The surface we are looking at belongs to thymidylate kinase from Actinomycetes. It is formed by helical stretches and their neighbouring loops, where exposed hydrophobic side chains lie beside a cluster of acidic ones. A 78-residue minibinder covers it.

Here is the target: MARLDWAGGYDTIVFEGCDGAGKTTLAGATAQHTNADLIHSALTPPSTDLVTTYNCLLDRTGRLVFDRCFLSELVYGPLYRGHTRLTYQHMDTLVRRVVARNGVFVHVTAPAAEIRRRLAARGEHQLPDLEEIALICDRYDELFRAVRTMAEVLLITTDHPDVDA

And here is the starting binder: GLPEDVDFSDPEEARRAAAAFRRAVEEARRRSAGYYRRGSPLHRLNVIDHALESPSFSAERKAELYREGVEILERLAQ

The two are predicted to dock like this:
Amino acid sequence: MARLDWAGGYDTIVFEGCDGAGKTTLAGATAQHTNADLIHSALTPPSTDLVTTYNCLLDRTGRLVFDRCFLSELVYGPLYRGHTRLTYQHMDTLVRRVVARNGVFVHVTAPAAEIRRRLAARGEHQLPDLEEIALICDRYDELFRAVRTMAEVLLITTDHPDVDA
Amino acid sequence: GLPEDVDFSDPEEARRAAAAFRRAVEEARRRSAGYYRRGSPLHRLNVIDHALESPSFSAERKAELYREGVEILERLAQ
């Protein structure tokens, strides 16, 4: 179990990173540790107004832990739709909302080979190759460099078996 | 068309080829808008498009991906 002593200082904690990096396990443990509402992002219909969706979630009272958030759209949208439903201005606004809720972002990553191994163990039908995984990780690195100019970002590398997702 | 003998170790050739490739993928997307599931030609083209701009890929690997992408674009045009 990853050490979670740091989590009690925040009212909003956002876990983001490549699919297979370990976000869901960490988010679940963190929400349990802090008695927070755990919010899972699921696939949304193409017409979903993501700005309204995340603003509504961020209006909730109490502690929140996000297993994925709006950053995922900026990483995966280009691959699956050729565009994003959010602009960088939308991202900036939503990041500032998280900060205003005493929030922190957690960038969860692992080596690309380990991520692919974990996805294979889940029984994924169409596994991304190492190049796609590396590209996604690079995109998260780039996004978190931008987020770090506005918000606190913690890095967790999950290359140990006890933090696998 | 797309240039055929690109030297991805030459930064200027690589940049020009990546830009030309991006324009071709944009045109392909305009003809087939929607959700591009993993395994589909357009999803693969999107991955290649972003990889050609990434400093994480070697010139040799970019050249291989570029050739694969050109073949996909040619098949889509048939």

All the structures and effects you will hear about come from computer models of the interface, with no experiment behind them.

We begin with R29H/Y36A/R37P, and the modelled interface improves. Binder H29 rests against target G82, as the arginine did. In the binder's loop, A36 gives up the tyrosine's contact with target R81 but keeps the backbone hydrogen bond to Y80, while P37 only grazes Y80. Binder H43 gains a hydrogen bond to the backbone of target L79. Proline may steady the loop, though we cannot separate the replacements. This design becomes the current lead.

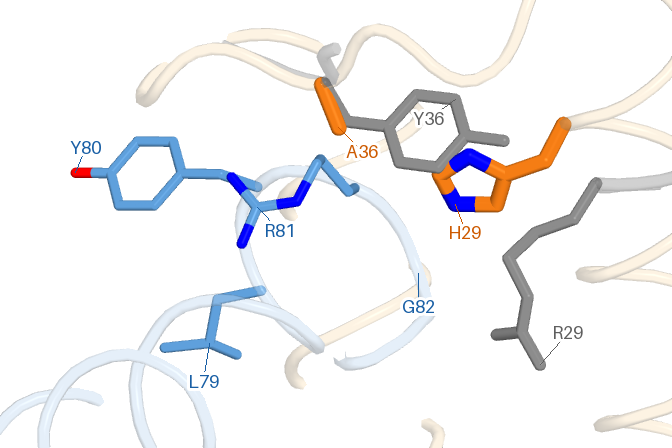
Y36A and R29H near target L79, Y80, R81 and G82, with old side chains gray, new ones orange and target residues blue. Throughout, dashed lines are the polar contacts of just the one model drawn; the text goes by what most predictions agree on, which may be fewer bonds.

With D49A, the ranking stays about level. Neither side chain at this position in the binder's second helix makes steady contact with the target, which probably explains the indifference. The current lead stays.

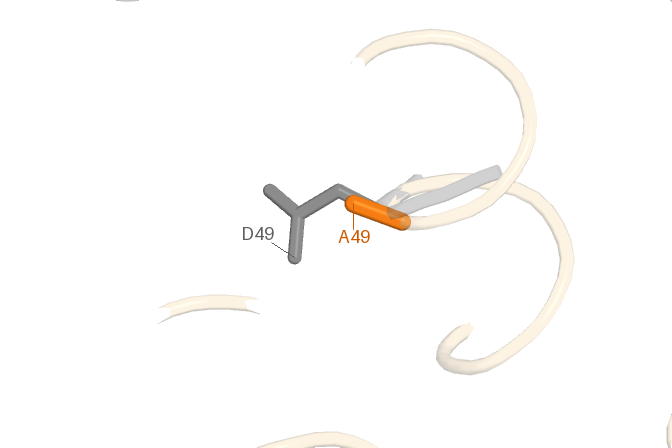
D49A, with no target residue near enough to be drawn.

F57Y is predicted to weaken binding sharply. The binder's loop phenylalanine lies against target E131 and L135. Tyrosine stays on E131 and hydrogen-bonds to its backbone, but leaves L135. The added hydroxyl may pull the ring into a poorer position, so we keep phenylalanine.

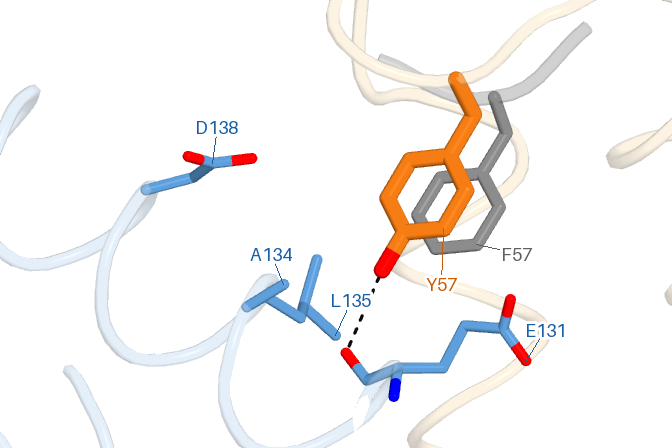
F57Y beside target E131, A134, L135 and D138.

At the same position, F57V leaves predicted binding essentially unchanged, and is not adopted. Valine merely brushes target L135, so lost packing alone cannot explain the tyrosine result. Accommodating the hydroxyl seems the likelier problem.

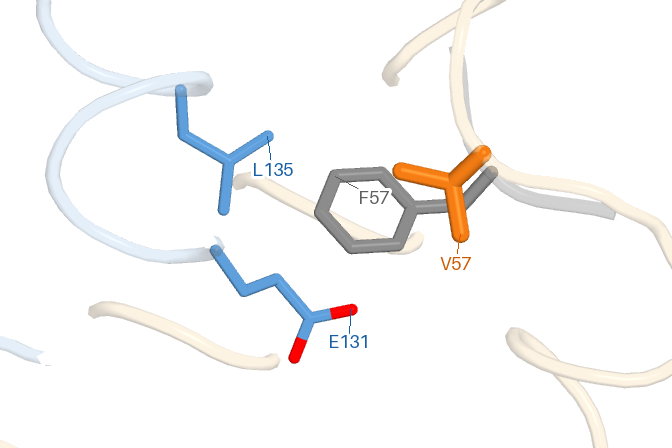
F57V beside target E131 and L135.

Next comes H29N/V47N/F57Y/R61K, which ranks lower and is dropped. Binder N29 still meets target G82, and K61 preserves the salt bridge to E131. N47 places a polar amide against target E132 and hydrophobic L135, Y57 makes only glancing contacts, and binder R44 switches its salt bridge from D129 to E131. Tyrosine is a suspect, although the contacts do not explain why it costs more on its own.

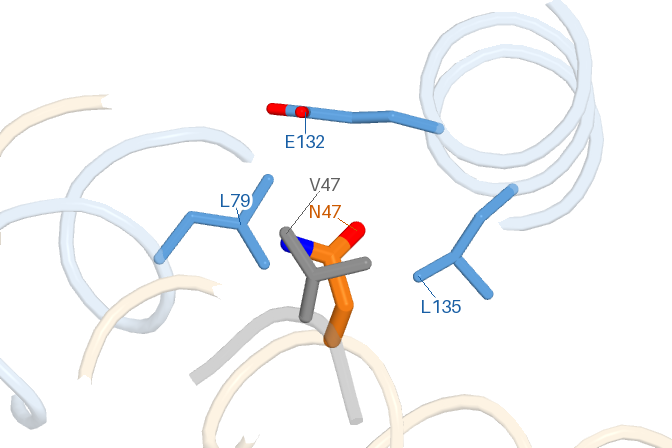
V47N among target L79, E132 and L135.

For G34K/N46S/R61E, the predicted effect is strongly negative. Binder K34 hardly reaches target Y80. In the second helix, N46 hydrogen-bonds to the backbones of target P78 and L79, whereas the shorter serine reaches only the P78 backbone. In the third helix, E61 loses the salt bridge to target E131 and brings a negative charge to an acidic region. Either loss could matter, and we keep none of this.

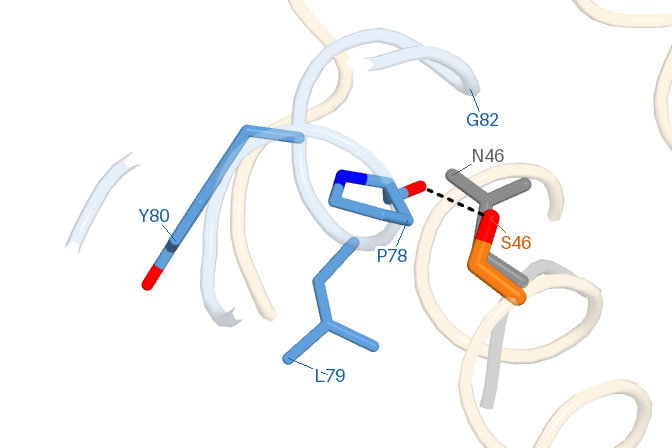
N46S beside target P78, L79, Y80 and G82.

The modelled interface deteriorates badly with Y35H/S56H/R61K/L65V. Binder positions 35 and 65 remain marginal contacts, and K61 still pairs with target E131. The clearest loss is the hydrogen bond from the binder's loop S56 to target D138, which the bulkier histidine does not reproduce. That is a plausible cause, though not an isolated one. The current lead stands.

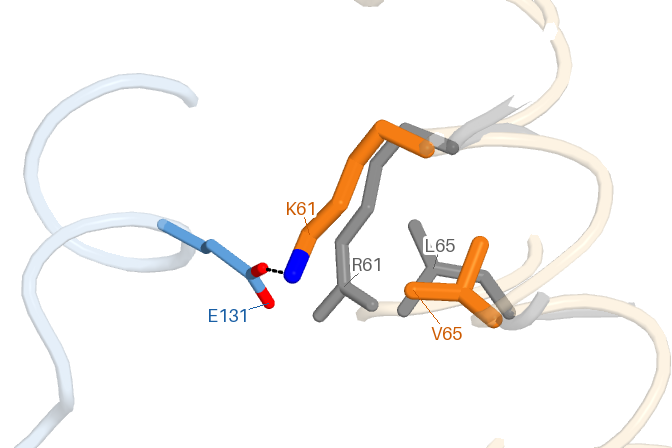
R61K and L65V near target E131.

H43S ranks far lower, and the model no longer places the binder with any certainty. In the current lead, this histidine in the second helix nestles against target L79, Y80 and E132, hydrogen-bonding to both the L79 backbone and E132. Serine is presumably too short to link those stretches of the target. Because this is a lone replacement, we have direct reason to keep H43.

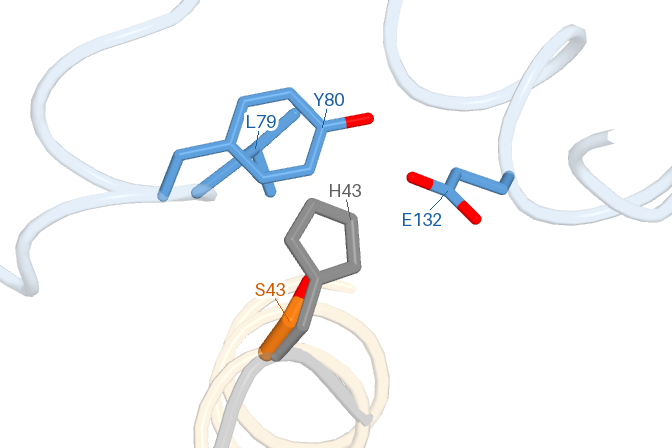
H43S with target L79, Y80 and E132.

With A36R/R38Y/H50A/L65Q, the modelled interaction gets much weaker, and the design is discarded. In the current lead, binder A36 bonds to the backbone of target Y80, R38 hydrogen-bonds to Y80 and the Q126 backbone, H50 touches L135, and L65 skims E131. Bulky newcomers might disrupt the loop, but without a reliable model of the new complex we cannot assign blame.

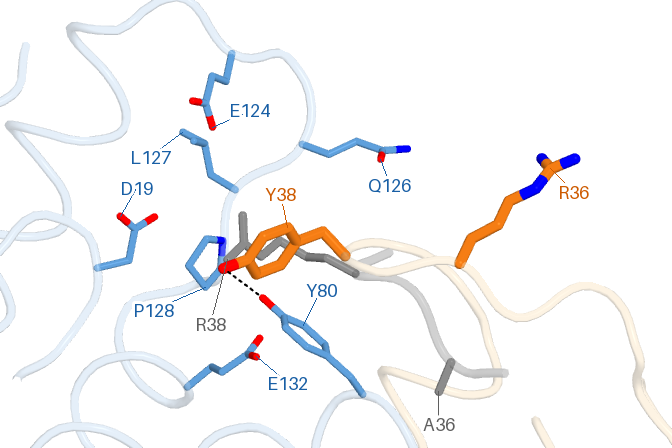
R38Y and A36R in the region of target Y80, Q126, P128 and E132.

A36P/P37R/H50Q is predicted to weaken binding. Proline has no backbone NH to donate, and binder P36 loses the backbone hydrogen bond to target Y80, while R37 finds no steady partner. Q50 actually gains contacts, reaching target P78 and L79 and hydrogen-bonding to R139. But binder N46 loses its bond to the P78 backbone, and the gains apparently fail to cover the losses. We stay with the current lead.

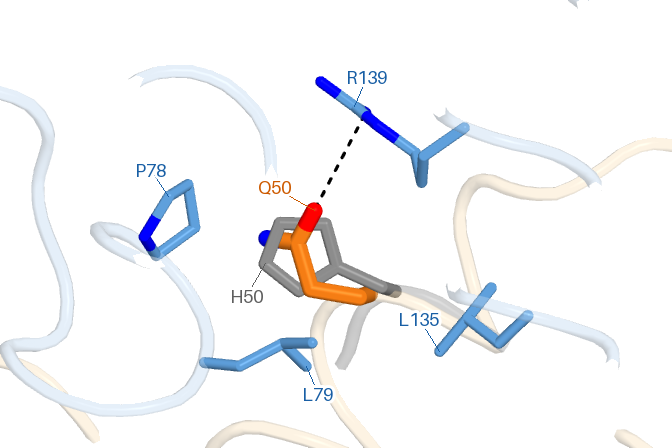
H50Q among target P78, L79, L135 and R139.

A36S/R38A/S54D/L65I has little net effect on the ranking, so it is not carried forward. Binder S36 maintains the backbone bond to target Y80. A38 still touches Q126 but sheds the arginine's hydrogen bonds, and I65 has no steady contact. D54 settles against target L135 and D138, despite sharing the latter's charge. R38 thus looks dispensable here, although opposing effects may cancel.

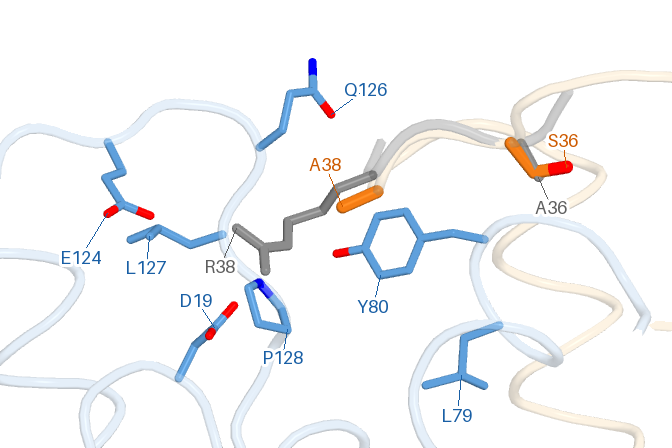
R38A and A36S in the region of target L79, Y80, Q126 and P128.

Now A51I, and the modelled interaction gets stronger. Alanine in the binder's second helix scarcely reaches target L135, whereas isoleucine packs against it. Binder R61 also settles against E131, while R38 loses its bond to the Q126 backbone. Covering an exposed leucine with a larger hydrophobic side chain is the likely benefit. This design is now the current lead.

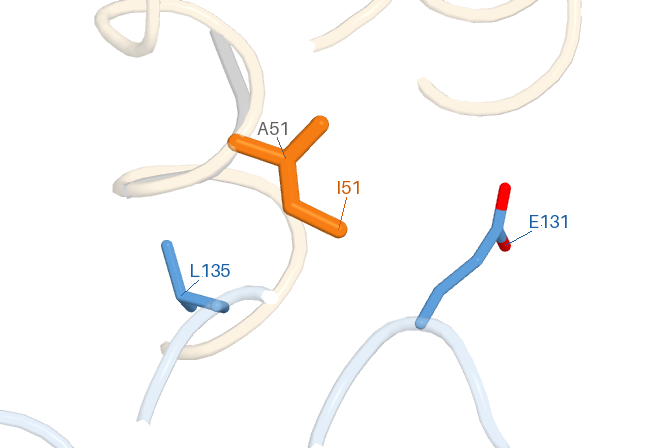
A51I beside target E131 and L135.

G34D/Y35H/A36V/R61S ranks much lower and is set aside. Binder D34 lies at the fringe of target Y80 and R81, H35 loosens the tyrosine's packing on Y80, and V36 retains the backbone bond. S61 loses both the packing and the salt bridge with target E131. Again, losing positive charge at 61 accompanies a steep drop, though the loop changes may share responsibility.

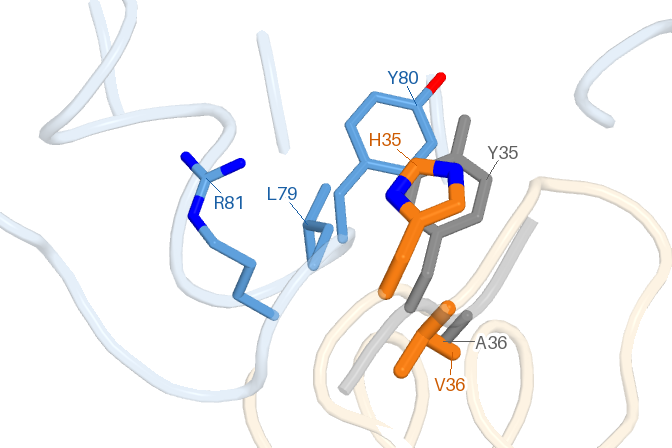
A36V and Y35H near target L79, Y80 and R81.

The predicted effect of A36R/G39E/F57I/R61T is heavily negative. Binder R36 keeps the backbone bond to target Y80, and E39 leans on Q126. I57 leaves E131 and just grazes A134. T61 still touches E131 but cannot form a salt bridge, which suggests that contact is no substitute for charge there. The current lead is unchanged.

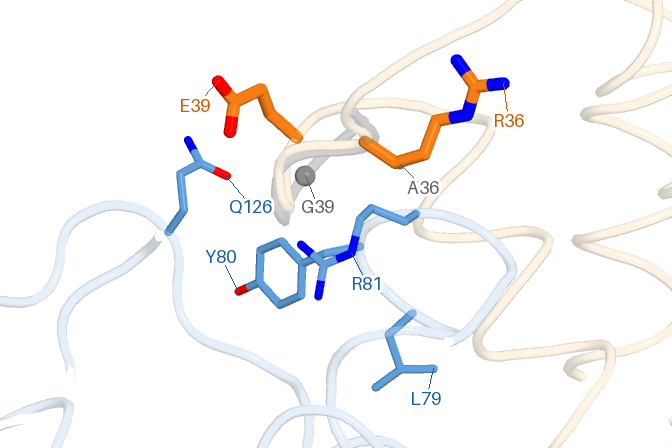
A36R and G39E near target L79, Y80, R81 and Q126.

S32F/A33G/S40T/H50A is predicted to strengthen binding, and we carry it forward. Binder positions 32, 33 and 40 have no steady target contact before or after, and A50 lies against target L135, as the histidine did. Binder R38 and H43 now pack against E132, while A36 loses its packing on Y80. The binder may be seated slightly differently, but the contacts single out no replacement.

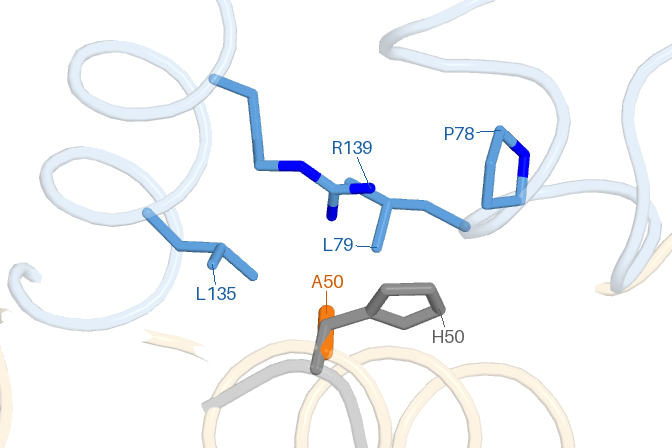
H50A among target P78, L79, L135 and R139.

That design is the best overall. It carries R29H/S32F/A33G/Y36A/R37P/S40T/H50A/A51I, ranks far higher than the start, and has a confidently modelled interface.

Its sequence is: GLPEDVDFSDPEEARRAAAAFRRAVEEAHRRFGGYAPRGTPLHRLNVIDAILESPSFSAERKAELYREGVEILERLAQ

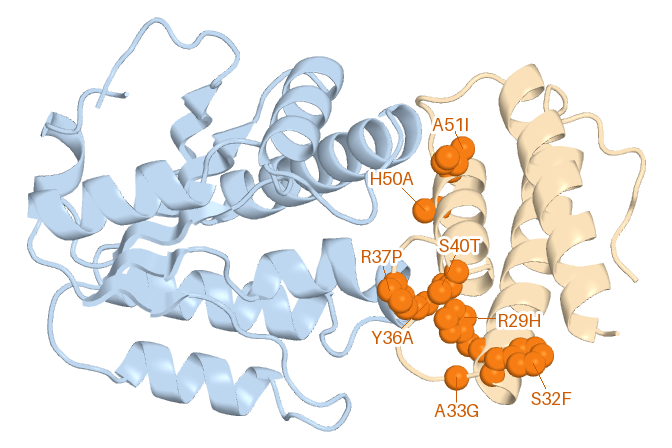
The final complex, with the target pale blue, the binder pale orange and side chains that differ from the start as orange spheres.

So what does this target want? The predictions favor histidine at binder position 43, linking target L79 and Y80 to E132, and isoleucine at 51, covering L135. At 57 they accept phenylalanine or valine and disfavor tyrosine. Single replacements support each of these points.

From combined replacements, more tentatively, the predictions favor asparagine at binder position 46 for the backbone of target P78 and L79, serine at 56 for D138, and arginine at 61 for E131. Position 36 appears to need an available backbone NH facing target Y80, alanine suffices at 50, and R38 may be optional despite its many contacts. The things to avoid are shrinking H43 to serine, putting proline at 36, and giving up the positive charge that faces target E131.